The target is a bacterial Fis family transcriptional regulator.

Target sequence: MRKSDKKIENSLRESLTQVCELALEQVEGFAWITHLVNYHKFPQSLRIVCVFNTNAELSEAKANKQDEYLIGLIEQELAKVAIKIGDLTNKVSFDTEEKCSSQAEGKWDRRLQGHK

Starting nanobody (VHH), numbered sequentially along the chain rather than by an antibody scheme: QWQLVESGGGLVQAGGSLRLSCTASGFIFSPWDMGWYRQTAGNEREWVAFIDSDGSTNYADSVKGRFTISRDNAKNTVYLQMNSLKPEDTAVYYCAARRDVDGGPWYGSTLWGQGTPVTVSS

Structure prediction before any mutation:
């Protein structure tokens, strides 16, 4: 891993940790967040996955525009660490533990390949 | 609302046994890794036992051979069977749940129960 890649990884960790802390307090059903990246193609390769517990909770969150809230929060926290992403809406996706359990036997390594 | 609720704690004589239970509600239980921790006043929580979603277990050296962790996914419950208890096992015992996401960073909170006190008298 190049020194510049490690700095980007640390910045992503700092920002997404903050997003997660706020989302856990403010978004019912939110469980956790992860990212996918190829540092040789950063920032275009960045994908962010917000995971909710159940399909019903994610559906309700979207009905209340909390998906838009989460995207805005991610944008704000990334900007604090000097990461600006064009078209962030297309790089953030939403999933659930319920879907992972039913469609991927609870195995997120397999499930996350579909989010790339 | 995510909840982990421990039960089964109490007062027991040294050499005795207790079985702790931790029941989960409000989330899909079976893919989560589960653990038990314990804490005495003024100290950090100490890891005790771990069981992954596939049923593989691991134990702290101080309890190995005396404690057994198990899970029943149909009941959303994890257990800690504690045998040959010592006064040093006196603590508040906490159930914990974590998600393991192989191959990627995970940004989330460990889920904690409120704890069940265990006192082992000499």
């Amino acid at each position: 891993m190049r020194k510049s890649d490690k700095k980007i990884e640390n910045s992503l960790r700092e920002s997404l940790t903050q997003v997660c802390e706020l989302a856990l307090e403010q978004v019912e059903g939110f469980a956790w967040i992860t990212h996918l990246v190829n540092y040789h193609k950063f920032p275009q390769s960045l994908r962010i996955v917000c995971v909710f517990n159940t399909n019903a909770e994610l559906s309700e969150a979207k009905a209340n525009k909390q998906d838009e809230y989460l995207i805005g929060l991610i944008e704000q926290e990334l900007a604090k660490v000097a990461i600006k992403i064009g078209d962030l809406t297309n790089k953030v996706s939403f999933d659930t533990e319920e879907k992972c359990s039913s469609q991927a036997e609870g195995k997120w390594d397999r499930r996350l390949q579909g989010h790339k | 609302q995510w909840q982990l609720v421990e039960s089964g704690g109490g007062l027991v004589q040294a050499g005795g046994s207790l079985r702790l239970s931790c029941t989960a509600s409000g989330f899909i239980f079976s893919p989560w890794d589960m653990g038990w921790y314990r804490q005495t006043a003024g100290n950090e929580r100490e890891w005790v036992a771990f069981i992954d979603s596939d049923g593989s277990t691991n134990y702290a050296d101080s309890v190995k051979g005396r404690f057994t962790i198990s899970r029943d996914n149909a009941k959303n419950t994890v257990y800690l069977q504690m045998n040959s208890l010592k006064p040093e096992d006196t603590a508040v015992y906490y159930c914990a749940a974590r998600r393991d996401v192989d191959g990627g960073p995970w940004y989330g909170s460990t889920l904690w129960g409120q704890g069940t006190p265990v006192t082992v008298s000499s």

All structures and effects on binding described here are computed predictions, plausible but not measured.

## Candidate 1: D102→H

In short, D102→H in CDR3 likely weakens binding. The binder's D102 rests against the target's D109, placing two negative charges close together. Histidine should relieve that repulsion, yet the mutant cannot be placed reliably on the target, a result the contacts do not explain. The starting design remains the parent sequence, on which the next mutation is made.

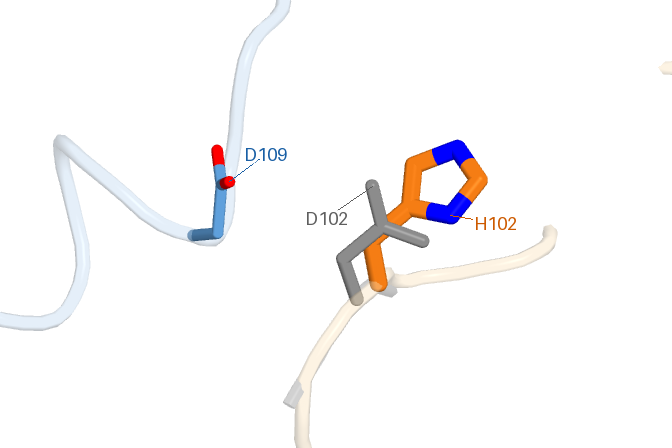
D102→H beside target D109, with the old side chain in gray, the new one in orange and the target in blue. Only one of the repeated predictions is pictured each time, with dashes for its possible hydrogen bonds; only those that persist from model to model count as bonds in the text.

## Candidate 2: G104→Y

As far as predicted binding goes, G104→Y in CDR3 is beneficial. The glycine only grazes the target's T34, whereas tyrosine lies against L36 on a target strand and D109 and L112 on a target helix. The ring probably covers partly hydrophobic surface that glycine leaves open. Although the binder's Y107 loses contact with target C20, this candidate becomes the parent sequence.

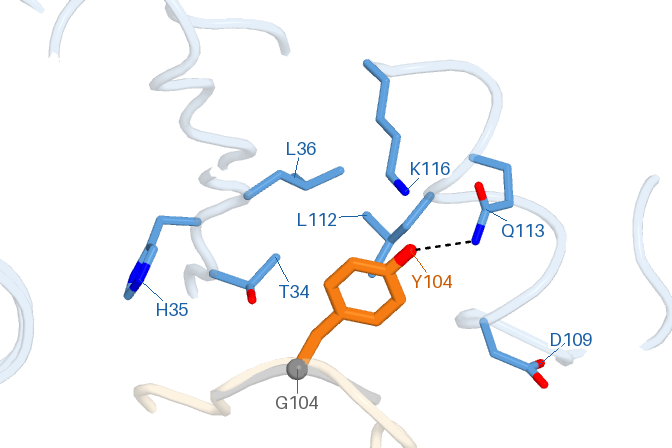
G104→Y with target T34, L36, D109 and L112.

## Candidate 3: G26→V/F27→S/G108→P

Introducing G26→V/F27→S/G108→P sharply lowers predicted affinity. In the parent sequence, CDR1 residues G26 and F27 brush the target's N53, while G108 in CDR3 lightly touches target C20, A31 and W32. The mutant has no dependable binding mode. Valine and proline may forbid backbone conformations open to the glycines, but the three effects cannot be separated, and none of the mutations is kept.

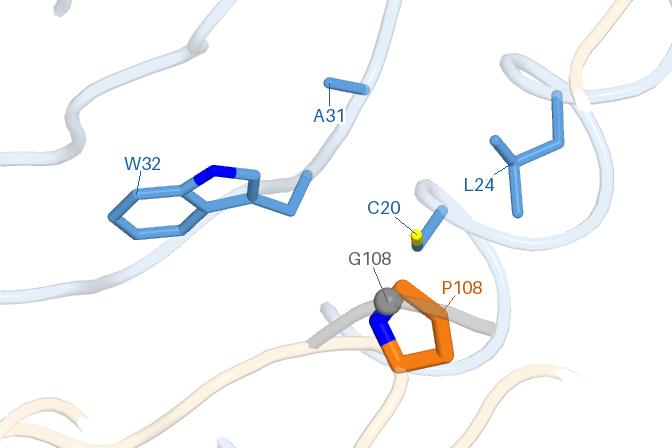
G108→P with target C20, L24, A31 and W32.

## Candidate 4: G108→S

Compared with the parent sequence, G108→S is predicted to reduce affinity greatly. Even this small side chain, added alone, leaves the complex without a well-defined arrangement. Since the binder's G108 makes only marginal contact with target C20, A31 and W32, its value probably lies in fitting a tight space or allowing CDR3 to bend. The glycine stays.

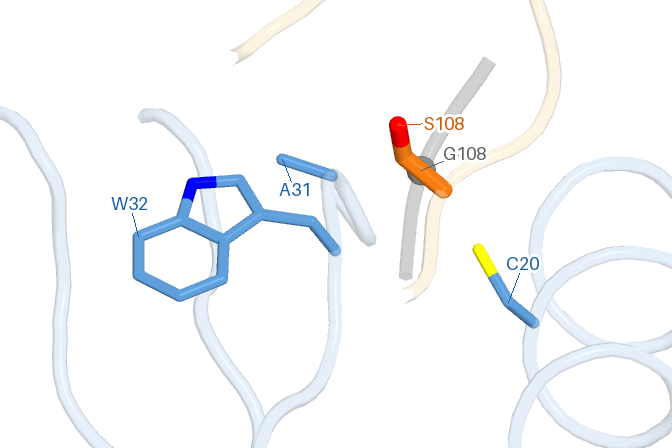
G108→S with target C20, A31 and W32.

## Candidate 5: R99→K/Y107→W

For R99→K/Y107→W, both in CDR3, the prediction is much weaker binding. The binder's R99 lies against target W32 and E97, forms a salt bridge with E97 and hydrogen-bonds to the backbone of target G106. Its Y107 sits among target R13, L16, I33, T34 and H35, pairing backbones with I33 and hydrogen-bonding to H35.

The mutant yields no convincing complex and is set aside. Lysine keeps the charge but lacks arginine's branched array of hydrogen-bond donors, while tryptophan is bulkier than tyrosine and has no hydroxyl. Either difference could be responsible.

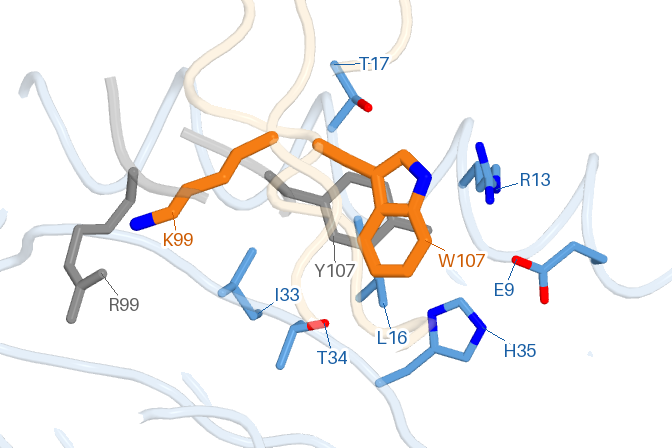
Y107→W and R99→K, with target R13, L16, I33, T34 and H35.

## Candidate 6: R99→Y/Y104→M

The likely result of R99→Y/Y104→M is far poorer binding. Tyrosine at binder position 99 cannot reproduce the salt bridge to target E97, and methionine at 104 puts a flexible chain where a ring meets target L36, D109 and L112. No reliable placement emerges, so the lost charge is only a plausible cause. The parent sequence is unchanged.

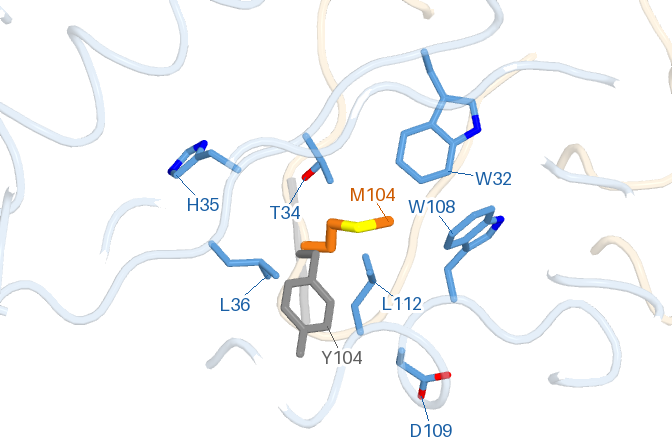
Y104→M with target L36, W108, D109 and L112.

## Candidate 7: F27→L/Y104→S/P105→A

For modelled binding, F27→L/Y104→S/P105→A is strongly detrimental. The binder's F27 is peripheral, but Y104 covers target L36, D109 and L112, and P105 rests on target H35 while its backbone hydrogen-bonds to T34. Serine is probably too short to replace the ring, and alanine may loosen a loop that proline holds in shape. The mutant's position on the target is uncertain, and it is dropped.

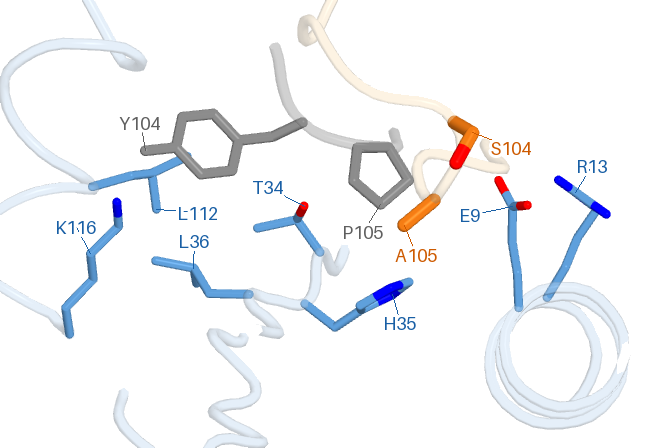
Y104→S and P105→A, superimposed on the parent's pose, with target T34, H35, L36 and L112.

## Candidate 8: D54→N/R99→N

Bringing D54→N/R99→N into the binder greatly lowers its computed affinity. D54, in CDR2, has no persistent contact with the target, so suspicion falls on position 99, where a short, neutral asparagine cannot form the salt bridge to target E97. An indirect effect of D54→N remains possible, since no trustworthy complex is available to inspect. Neither mutation is retained.

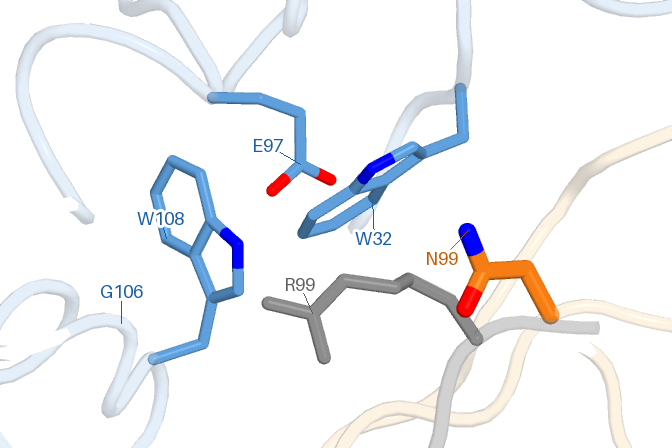
R99→N with target W32, E97, G106 and W108.

## Candidate 9: P31→L/P105→G/Y107→L

Relative to the parent sequence, P31→L/P105→G/Y107→L is predicted to weaken binding severely. P31 in CDR1 only skims target E97 and G106, whereas P105 and Y107 fasten CDR3 to the target strand from I33 to H35. Glycine adds flexibility, and leucine lacks tyrosine's ring and hydroxyl, which together may explain why the mutant finds no clear seat. It is discarded, with the separate effect of P31→L unknown.

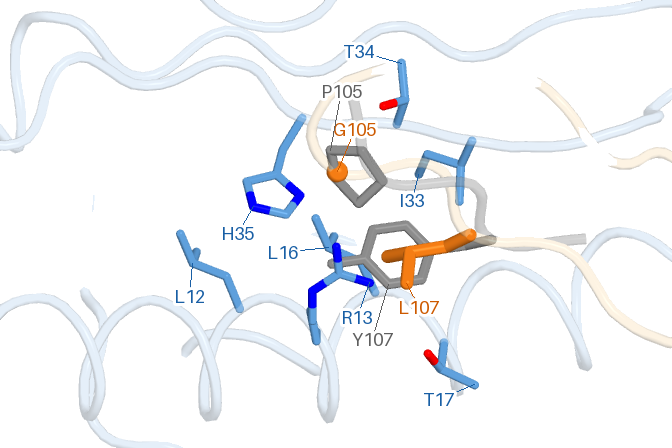
Y107→L and P105→G with target R13, L16, I33, T34 and H35.

## Candidate 10: V101→A/G108→K/S109→G

The prediction for V101→A/G108→K/S109→G, all in CDR3, is a large loss of binding. The binder's V101 nestles against target W32 and W108, and alanine offers those rings less hydrophobic surface. Its S109 scarcely reaches target L24. Given that serine alone is poorly tolerated at binder position 108, lysine there may suffice to explain the ill-defined complex. The parent sequence stands.

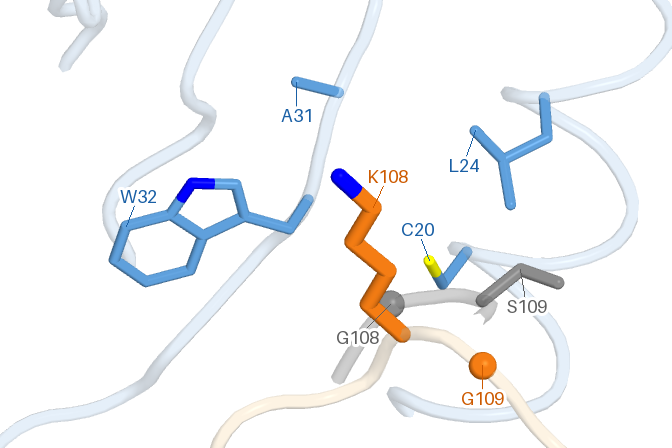
G108→K and S109→G with target C20, L24, A31 and W32.

## Candidate 11: Y104→W/W106→M

In brief, Y104→W/W106→M likely makes binding much worse. The first mutation enlarges the ring facing target L36, D109 and L112, and the second removes the CDR3 tryptophan that lies against target W32. Crowding at one site or lost aromatic contact at the other could be the cause, but the mutant is modelled too uncertainly to tell. Neither change is carried forward.

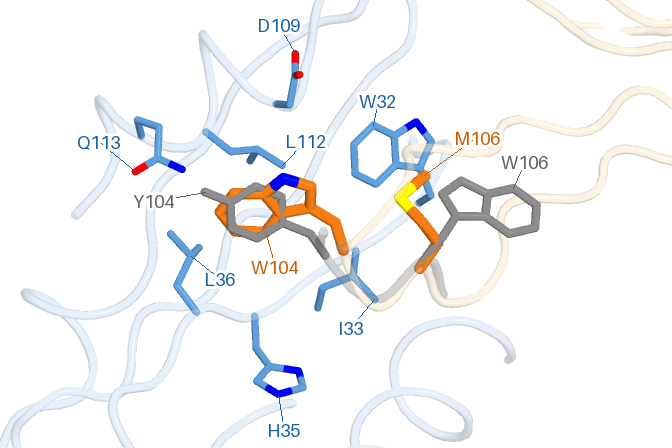
Y104→W and W106→M with target W32, L36, D109 and L112.

## Candidate 12: W32→K

In terms of expected binding, W32→K in the binder's CDR1 is highly detrimental. This tryptophan, distinct from the target's W32, hardly touches target E97, and lysine makes no lasting contact. Elsewhere, the binder's Y107 regains target C20, but its R99 loses the hydrogen bond to the backbone of target G106. The tryptophan may therefore support the shape of CDR3 from within the nanobody, and it is retained.

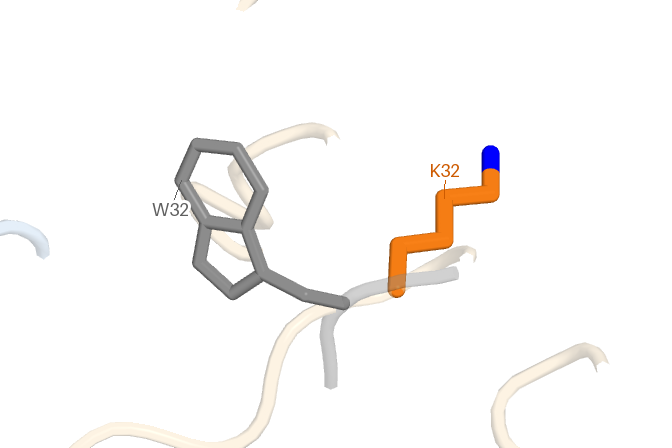
Binder W32→K, with the parent overlaid on the new pose and no target residue near enough to draw.

## Candidate 13: P31→T/D33→I/D102→H

Introducing P31→T/D33→I/D102→H raises predicted affinity. In CDR1, T31 settles against target G106, which proline only brushes, while position 33 has no stable target contact before or after. In CDR3, H102 meets target D109 without the former charge repulsion. The framework residue W2 no longer rests against target N53.

Closer packing and charge relief are both reasonable explanations. However, D102→H alone is unfavorable in the starting design, so any benefit from it would depend on the surrounding sequence. All three mutations enter the parent sequence.

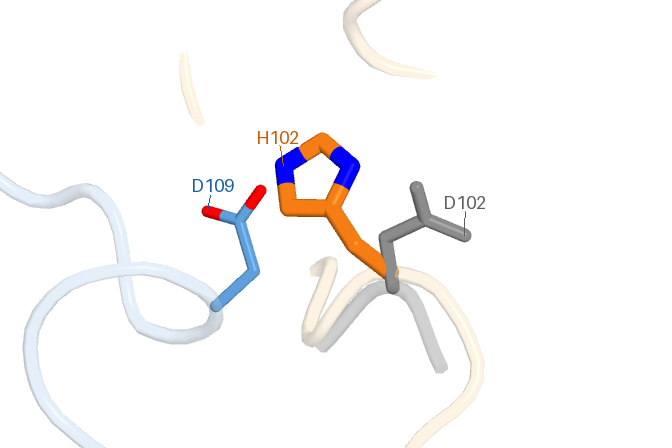
D102→H next to target D109.

## Candidate 14: R99→E

Against the new parent sequence, R99→E is predicted to reduce affinity steeply. Arginine here contacts target W32, E97 and W108 and the G106 backbone, whereas glutamate holds none of these, presumably in part because E97 repels it. The nanobody shifts, and its V101 leaves target W108. New contacts from binder W47, F50 and T110 to target N10, R13 and E21, respectively, apparently do not compensate. Arginine is kept.

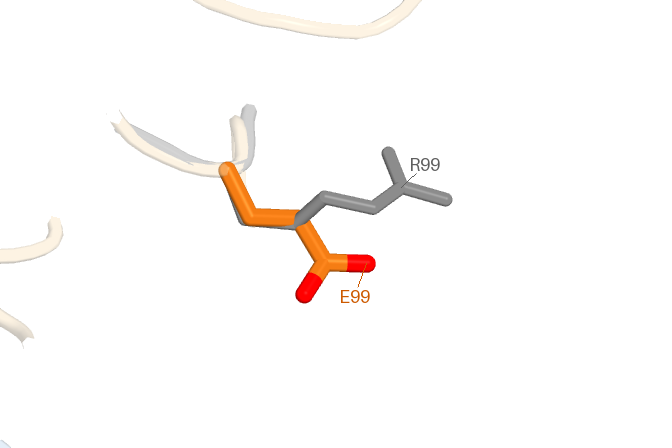
R99→E, with the parent overlaid on the new pose and no target residue within drawing range.

## Candidate 15: Y107→G

For Y107→G, the computed outcome is far weaker binding. In the parent sequence, this tyrosine spans R13, L16 and C20 on a target helix and I33 to H35 on the strand. Glycine could in principle keep the backbone hydrogen bond to target I33, yet no credible complex forms. The side chain thus appears to act as an anchor, and it stays.

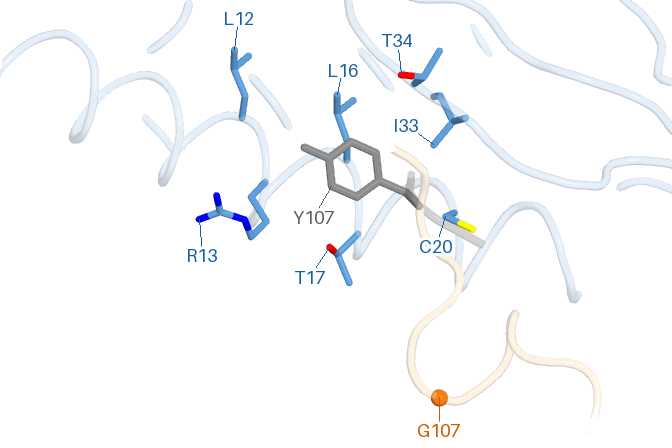
Y107→G, superimposed on the parent's pose, with target R13, L16, C20, I33 and T34.

## Candidate 16: W106→M

Put simply, W106→M likely gives much poorer binding. Methionine still touches target W32, but the binder's R99 loses both its packing against target E97 and its hydrogen bond to target G106. The broad, rigid indole probably helps to align the neighboring interface in a way that a flexible chain cannot. The mutation is not adopted.

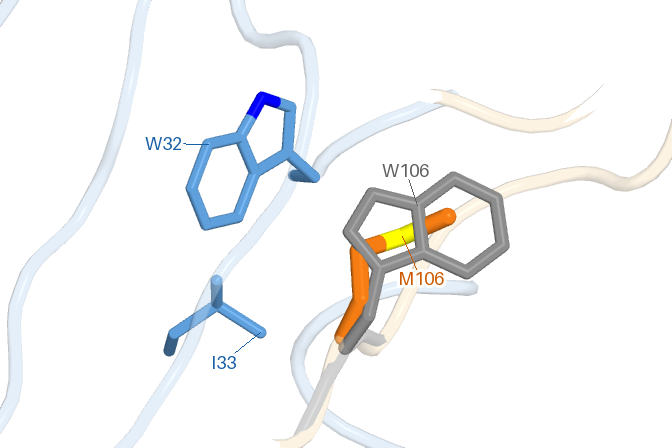
W106→M with target W32 and I33.

## Candidate 17: Y104→L/W106→L

Where predicted binding is concerned, Y104→L/W106→L is very unfavorable. The binder's L104 keeps only target L112 among tyrosine's partners, and L106 still meets target W32. Binder R99 suffers the same losses as with W106→M, and V101 parts from target W108. A new hydrogen bond from binder T31 to the target G106 backbone and a contact between binder Y107 and target T17 do not offset this. The resemblance to the previous candidate points toward position 106, and the parent sequence is unchanged.

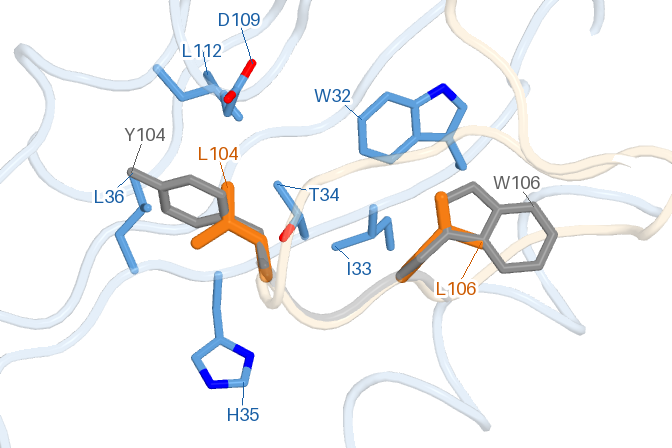
Y104→L and W106→L with target W32, L36, D109 and L112.

## Candidate 18: T31→L/Y104→L

Placing T31→L/Y104→L in the binder raises its modelled affinity. L31 maintains the contact with target G106, and L104 lies against target W108 and D109, giving up L36 and L112. The binder's R99 loses contact with target W32 but keeps its salt bridge and hydrogen bond. With binder W106 intact, leucine at 104 may fit well against the target's tryptophan ring at 108, although either mutation could supply the gain. This candidate becomes the parent sequence.

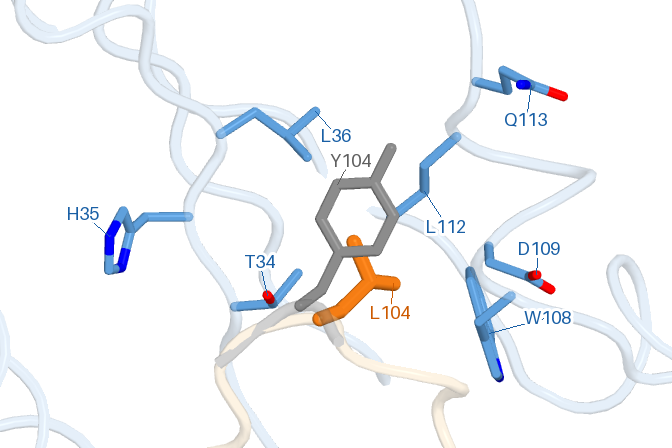
Y104→L with target L36, W108, D109 and L112.

## Candidate 19: H102→D/L104→W/P105→Q

Compared with that parent sequence, H102→D/L104→W/P105→Q is predicted to cut affinity drastically. It restores a negative charge beside target D109, adds bulk near target W108 and removes the proline that sits on target H35. Any of these could disturb CDR3, and without a reliable complex they cannot be told apart. None is kept.

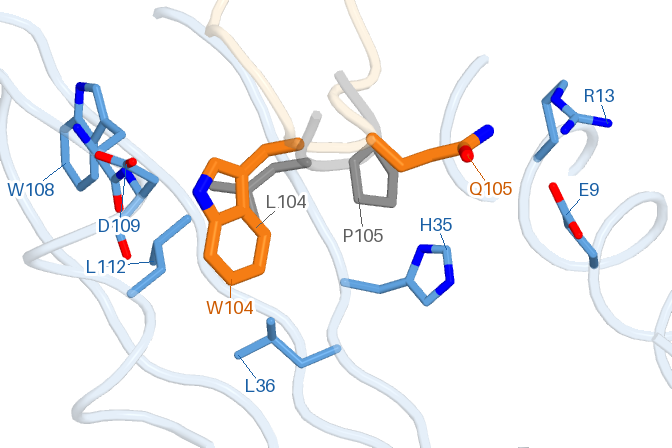
L104→W and P105→Q with target H35, L36, W108, D109 and L112.

## What the predictions favor

The best design overall is candidate 18, which carries P31→L/D33→I/D102→H/G104→L and is predicted to bind far better than the start, with a confidently modelled interface.

Final sequence: QWQLVESGGGLVQAGGSLRLSCTASGFIFSLWIMGWYRQTAGNEREWVAFIDSDGSTNYADSVKGRFTISRDNAKNTVYLQMNSLKPEDTAVYYCAARRDVHGLPWYGSTLWGQGTPVTVSS

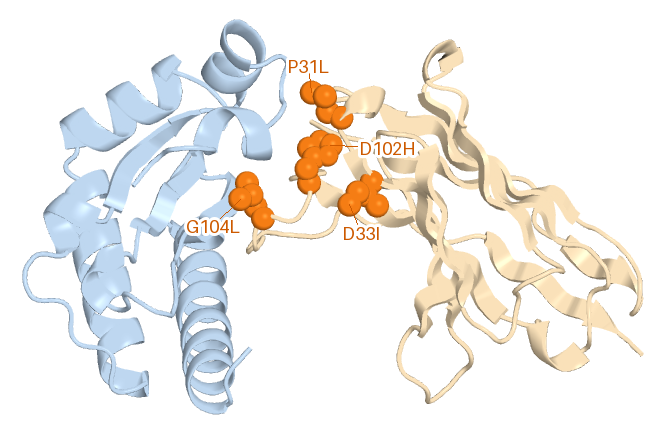
The final complex, with the target in pale blue, the binder in pale orange and side chains that differ from the start as orange spheres.

The predictions favor an interface carried by CDR3. They call for arginine at binder position 99, to pair with target E97 and reach the G106 backbone, and tyrosine at 107, to bridge the target's R13 to C20 helical surface and its I33 to H35 strand. Tryptophan is preferred at binder position 106, against target W32, and glycine at 108. The binder's V101 and P105 supply compact hydrophobic contacts and, in proline's case, a backbone hydrogen bond, although neither is tested alone.

The predicted gains come from around this core. Binder position 104 favors tyrosine or leucine against the target helix bearing D109. Leucine at binder position 31, isoleucine at 33 and histidine at 102 are supported only in combination with other mutations.

The predictions argue against reversing the charge at binder position 99, stripping the ring from 106 or 107, adding a side chain at 108 or putting lysine in place of the binder's own W32. The last two cases suggest that a residue can matter greatly while making almost no contact with the target.